A tryptophan on one helix is the landmark of this site on a YciI family protein from Burkholderiaceae. A helical minibinder of 63 residues lies against it and extends to a second target helix. All structures and outcomes here come from a computational model, so they are plausible but untested.

Target sequence: MEKKYFIFRGIDYAGSKWMREQLLPEHRIYVRKSGAVKMVHGGPLYDEAEEAIGSCLILEADSSADVGKWLSAEPFFHAGLFAITSVDCWGWTYGR

Starting binder: VFSFEFDPEEFERKANRVIRRLLRRARRSKNPSPEELRQLERLARFRRRRRRRLVRLLRSLFR

Modelled complex:
């Protein structure tokens, strides 16, 4: 079965920089794990002052259900860091 | 044998434990700004509404 790609985008609650920093070590460990979901790209979103205000992750998985299971345990998402979240199925056409 | 891995009540319980841990750390350390501490306190107070949105997203992915 062909692998699919998903874009996760999360925007933090305002005033949550310290919270993000506290969770970052656990997040880094989590996204490096091998499994049903592989993070093929990822990193913070920045505002004009170069402060981290969110996350964007490109996830490889067989299904959206696998992505959902993965997100439910991901440290930023799990802790409720994000005020705005979305997941979109994505066609990886360029840059592979 | 293997059923659904997602339990919304367990998700909420674990998330609440994380927020409480962060609040204790923030109050002891004085590291976060007053505004950041207030945001953590708001997150702890309104956790059910915030978690409901996250659960709704997750359920949309499980079909």
């Amino acid at each position: 079965m062909e692998k699919k790609y998903f874009i996760f985008r999360g925007i933090d609650y305002a005033g949550s920089k310290w919270m993000r920093e506290q969770l970052l070590p656990e997040h880094r460990i989590y996204v490096r794990k091998s499994g049903a979901v592989k993070m093929v790209h990822g990193g913070p979103l920045y505002d004009e002052a170069e402060e981290a205000i969110g996350s964007c992750l490109i996830l490889e998985a067989d299904s959206s259900a696998d992505v959902g299971k993965w997100l439910s345990a991901e440290p930023f998402f799990h802790a409720g860091l994000f005020a705005i979240t979305s997941v979109d199925c994505w066609g990886w056409t360029y840059g592979r | 044998v293997f059923s659904f891995e997602f339990d919304p009540e367990e998700f909420e319980r674990k998330a609440n434990r994380v927020i409480r841990r962060l609040l204790r750390r923030a109050r002891r350390s004085k590291n976060p700004s007053p505004e950041e501490l207030r945001q953590l306190e708001r997150l702890a107070r309104f956790r059910r509404r915030r978690r409901r949105r996250l659960v709704r997203l997750l359920r949309s992915l499980f079909r």

Each variant is built on and compared with the template, the best design so far. Substituted positions are always the binder's, and the residues they touch are the target's.

The first variant changes L to F at positions 57 and 58. In the binder's third helix, L57 rests on target F77, while L58 spans G68, L71, S72 and F77. The pair is predicted to weaken binding, and the template stays. F57 reaches further, to L71, T85 and S86, but F58 loses L71. Either ring could be responsible.

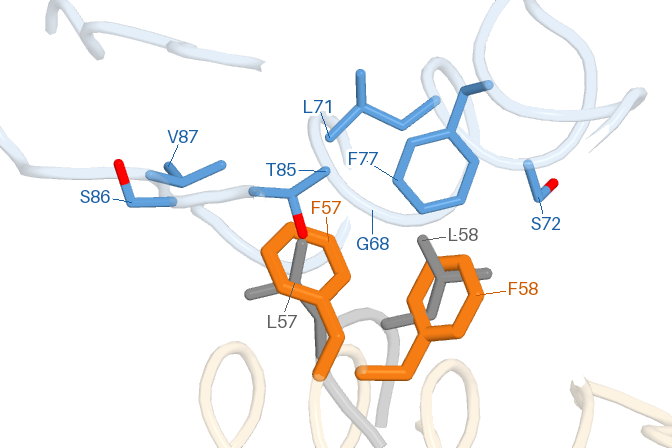
L to F at positions 57 and 58 near target L71 and F77, with old side chains gray, new ones orange and target residues blue. Only one of the repeated predictions is pictured each time, with dashes for its possible hydrogen bonds; the text counts only contacts that most of the models share.

Next comes A to S at position 15, in the first helix, where the alanine's backbone hydrogen-bonds to target H78. This is predicted to be advantageous, and the variant becomes the template. Serine bonds to the backbone of H78, and binder I19 gains contact with target M19. A small hydroxyl probably anchors this spot without crowding it.

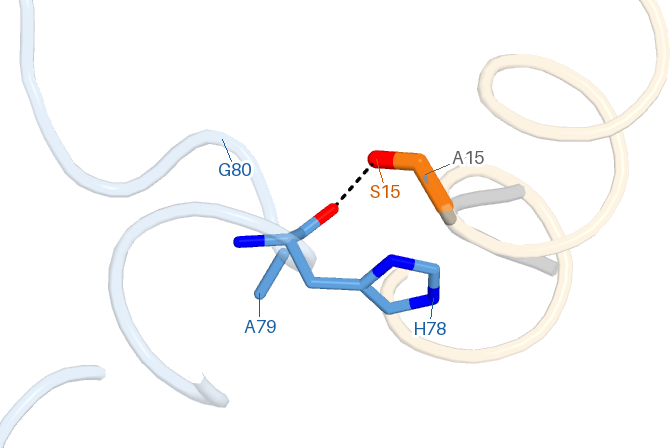
A to S at position 15, beside target H78, A79 and G80.

N to D at position 31 is paired with F to I at position 62. The backbone of loop residue N31 bonds to target W18, and F62 covers A65, G68 and K69. Predicted binding improves, so both substitutions are carried forward. D31 only grazes W18, and I62 keeps G68 and K69. The contacts do not explain the gain, and neither substitution can take sole credit.

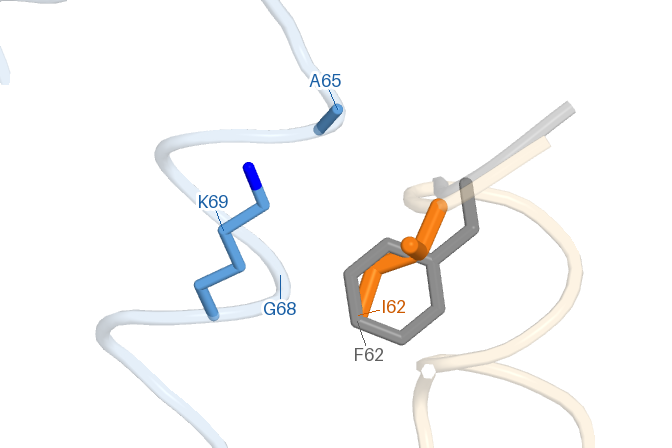
F to I at position 62, with target A65, G68 and K69.

Another variant combines A to Y at position 26 with R to W at position 50. A26 sits against target W18, and R50 against Y13. Together they are predicted to be severely damaging and are dropped. The model cannot place the binder reliably, perhaps because one or both rings lack room.

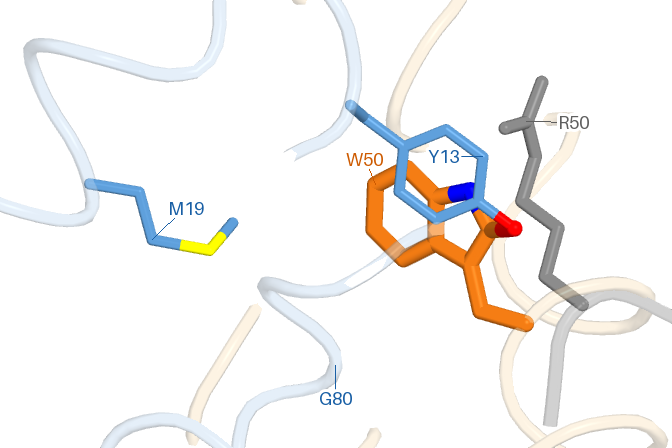
R to W at position 50, near target Y13, M19 and G80.

Binder L22, in the first helix, nestles among target M19, Q22 and L23. Changing L to E at position 22 is predicted to impair binding greatly, so leucine stays. No convincing complex emerges. Burying a carboxylate against methionine and leucine would probably be costly.

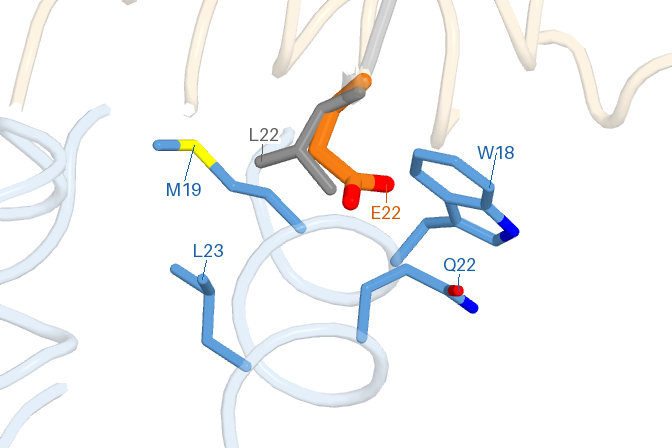
L to E at position 22, laid onto the template's pose beside target M19, Q22 and L23.

L to W at position 22 replaces the same leucine, with the same three neighbors. The prediction is much weaker binding, and the template is unchanged. Again the binding mode is uncertain. Tryptophan is hydrophobic, so this patch appears to select for size and shape as well.

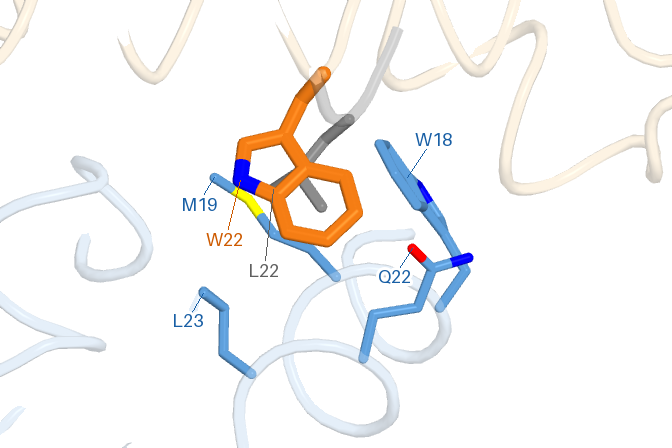
L to W at position 22, among target W18, M19, Q22 and L23.

Q to F at position 39 comes with L to W at position 58. Q39, in the second helix, touches target Y13 and G15 and bonds to the backbone of A14; L58 spans G68, L71, S72 and F77. This variant is predicted to be highly damaging and is discarded. F39 adds S16 and M19 but cannot make the hydrogen bond, while W58 retains only G68. Either loss could account for the result.

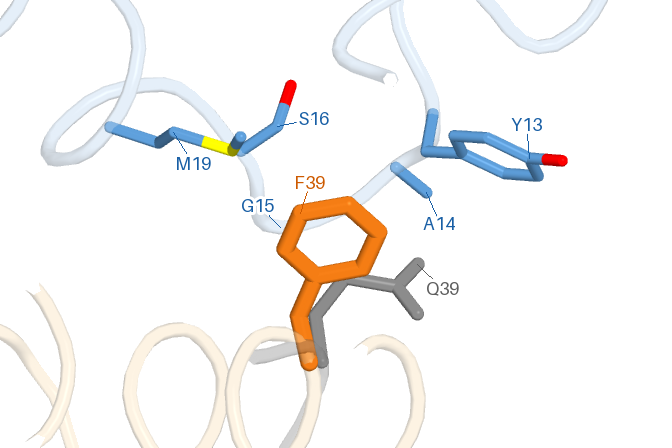
Q to F at position 39, along target Y13, A14, G15, S16 and M19.

Also in the second helix, E36 touches target G15 and W18 and bonds to the W18 backbone. E to F at position 36 is predicted to weaken binding sharply and is not kept. The ring touches only W18, and binder P32 and Q39 lose contacts too. Aromatic packing seems a poor replacement for a polar anchor here.

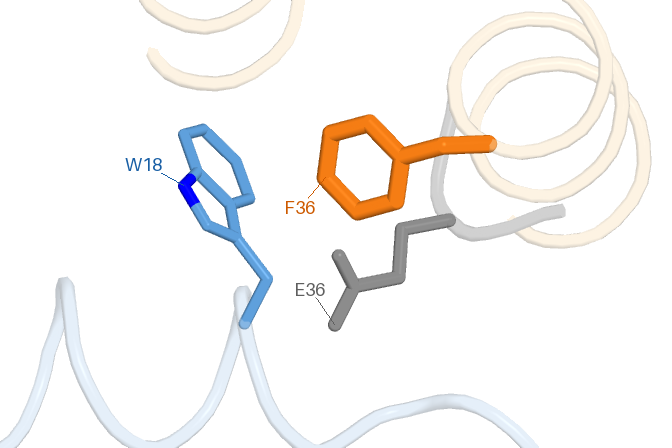
E to F at position 36 beside target W18, with the old binder laid onto the new pose.

V to L at position 18 accompanies L to Y at position 43. Binder V18 touches target A79, and L43 lies on Y13 and M19. Predicted binding suffers badly, leaving the template in place. Yet L18 adds L23, and Y43 bonds to the backbones of A79 and G80. These gains do not explain the outcome, though extra bulk may strain the fit.

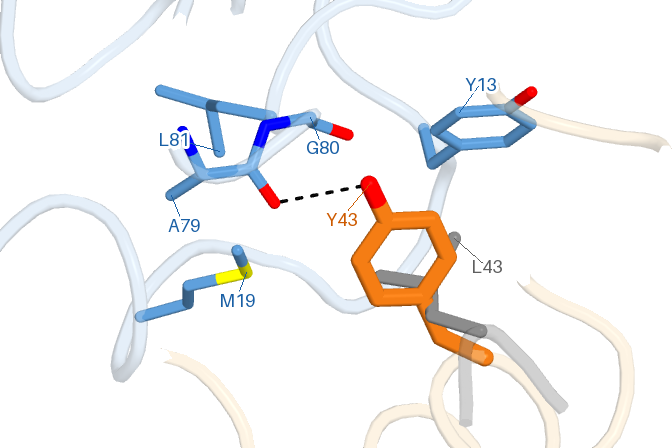
L to Y at position 43, with target Y13, M19, A79 and G80.

R to L at position 51 alters a third-helix residue with no consistent target contact in the template. It is predicted to strengthen binding, giving a new template. Leucine merely brushes target G80, and the salt bridge from binder R21 to target E26 disappears. Contacts offer no clear reason, but removing a charge from this arginine-rich helix may help.

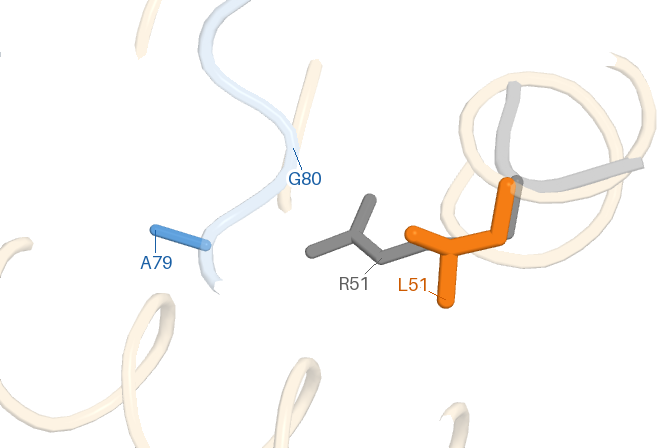
R to L at position 51, near target A79 and G80.

I to F at position 19 enlarges a first-helix side chain resting on target M19. The substitution is predicted to be tolerated, without displacing the template. Phenylalanine keeps that contact, suggesting that either hydrophobic shape will serve.

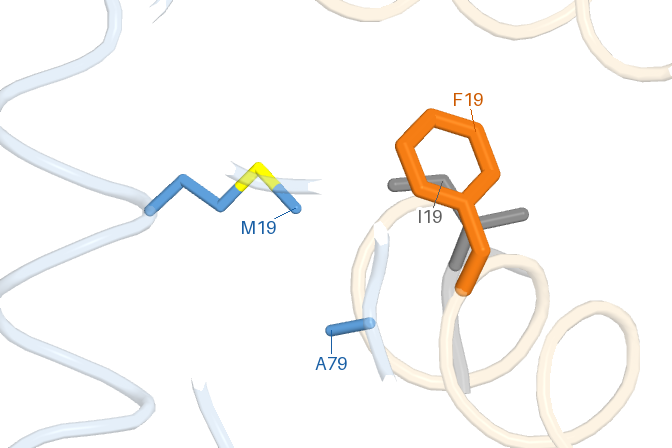
I to F at position 19, with target M19 and A79.

L to V at position 22 is joined by L to F at position 57. L22 contacts target M19, Q22 and L23, while L57 now touches F77 and V87. The combination is predicted to impair binding severely and is set aside. F57 adds T85 and S86, whereas V22 touches W18 and L23 but loses M19 and Q22. Valine may be too short for the patch, though the pair alone cannot establish that.

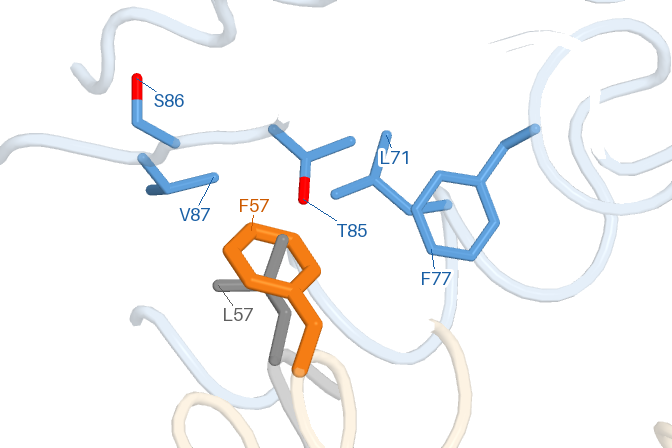
L to F at position 57, near target F77, T85, S86 and V87.

A to L at position 26 and P to A at position 32 change two residues that lean on target W18. The pair is predicted to be damaging, so neither is adopted. Both replacements still touch W18, leaving the cause unclear. Leucine might crowd the ring, or the loop might miss proline's rigidity.

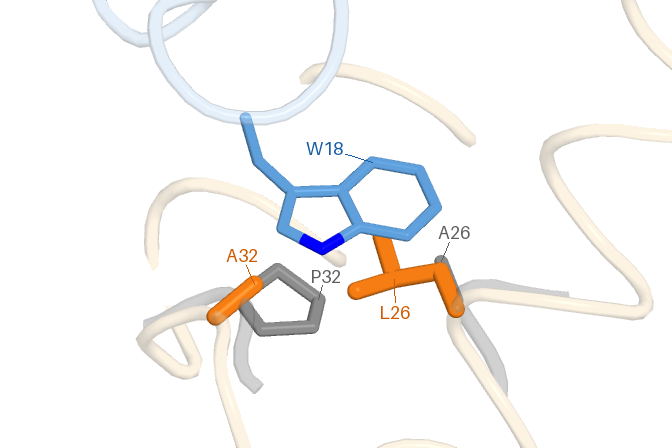
A to L at position 26 and P to A at position 32, around target W18.

Near the end of the third helix, L61 packs against target S64, G68 and V87, and its backbone bonds to S64 and A65. With L to D at position 61, predicted binding falls steeply, and leucine is retained. The model settles on no reliable arrangement. A short, charged side chain probably cannot replace the nonpolar packing.

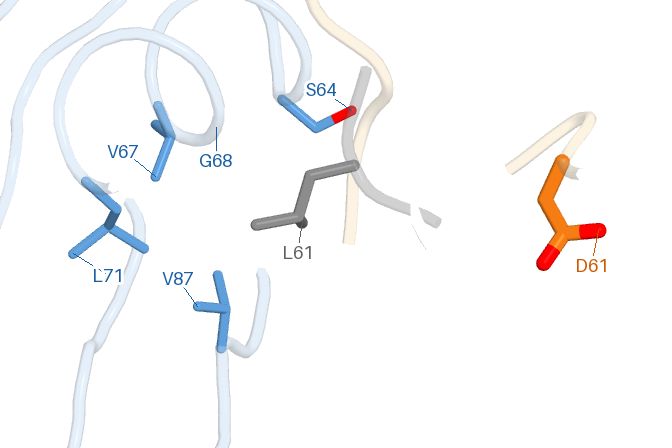
L to D at position 61, laid onto the template's pose near target S64, G68 and V87.

L to F at position 57 now appears alone, replacing the leucine on target F77 and V87. Predicted binding is essentially unchanged, as is the template. The ring adds T85 and S86 to no evident benefit. This points to V22, and less directly F58, as the likely liabilities in the earlier pairs.

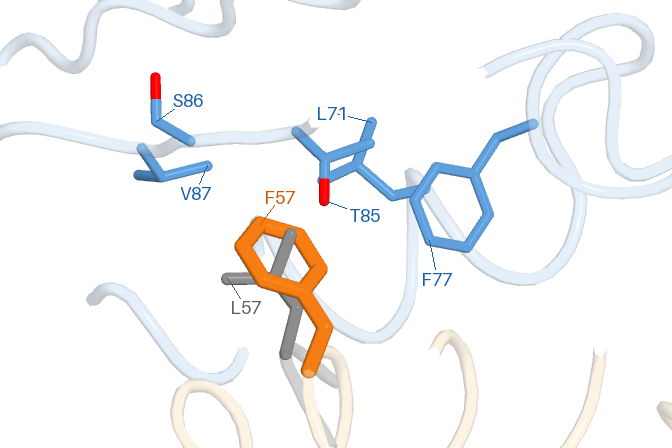
L to F at position 57 alone, with target F77, T85, S86 and V87.

R to K at position 25 exchanges a first-helix residue that lies on target W18 and bonds to Q22. It is predicted to be neutral, and arginine stays. Lysine preserves both interactions, presumably because it too offers a long stem with a hydrogen-bond donor at its tip.

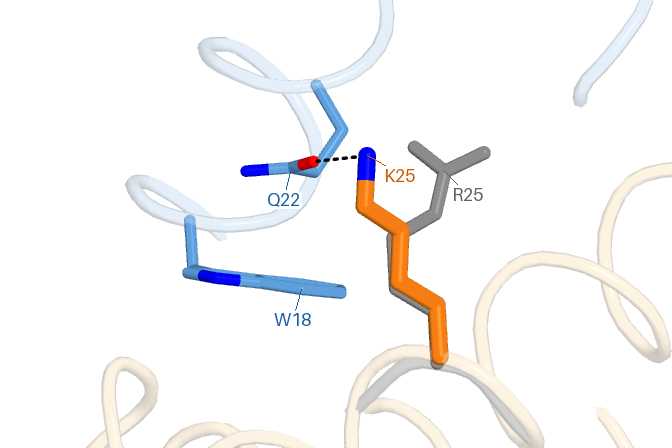
R to K at position 25, beside target W18 and Q22.

K to S at position 14 is combined with R to N at position 50. K14 rests on target H78, and R50 now bonds to the backbone of A79. The pair is predicted to be tolerated but is not carried forward. S14 bonds to H78, N50 bonds to Y13, and binder R47 takes over A79. The new polar contacts may offset those lost.

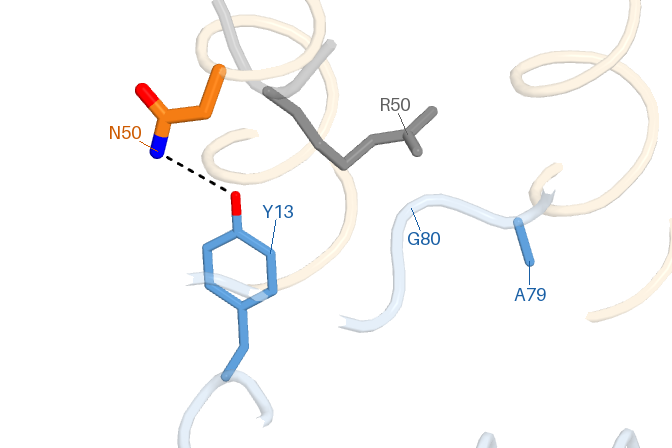
R to N at position 50, near target Y13, A79 and G80.

P to I at position 32 goes with L to V at position 54. P32 touches target W18, and L54 touches F77. Little change in binding is predicted, and the template stands. Both replacements keep their partners, suggesting some latitude in nonpolar shape and that proline itself is dispensable.

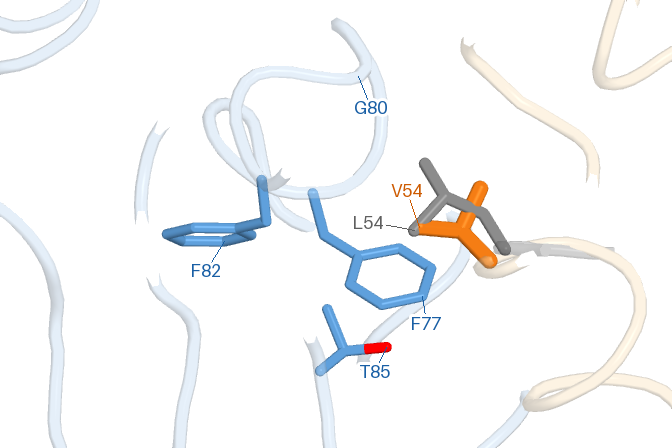
L to V at position 54, with target F77, G80, F82 and T85.

I to M at position 62 changes the residue covering target G68 and K69. This is predicted to be tolerated, with no reason to replace isoleucine. Methionine touches the same residues, as might be expected of a flexible, nonpolar chain of similar size.

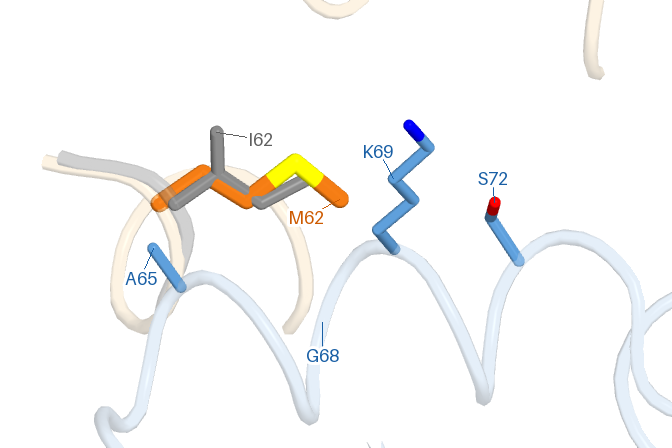
I to M at position 62, near target G68 and K69.

The best design overall carries S15, D31, L51 and I62. It has a confidently modelled interface and is predicted to bind far better than the starting binder.

Final binder: VFSFEFDPEEFERKSNRVIRRLLRRARRSKDPSPEELRQLERLARFRRRRLRRLVRLLRSLIR

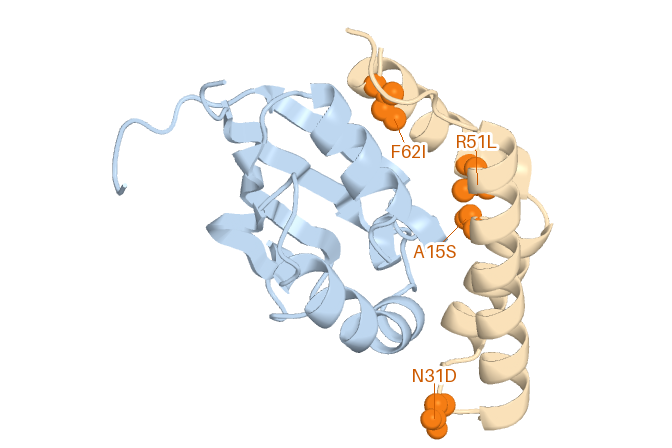
The final complex, with the target pale blue, the binder pale orange and side chains that differ from the start as orange spheres.

For this target, the predictions favor closely fitting leucines at binder position 22, against target M19, Q22 and L23, and at position 61, against S64, G68 and V87. Leucine also looks safest at position 58, beside target L71 and F77. They favor polar anchors to the target backbone: serine at position 15 for H78, and glutamate at position 36 for W18. Position 25 accepts arginine or lysine, position 51 prefers leucine to arginine, and positions 19, 32, 54, 57 and 62 allow some hydrophobic variety.

The predictions argue against acidic residues at positions 22 and 61, and against tryptophan at 22 or phenylalanine at 36. Added bulk at positions 18, 26, 39, 43 and 58 is suspect, though seen only in pairs. Throughout, matching size and polarity appears to matter more than adding contacts.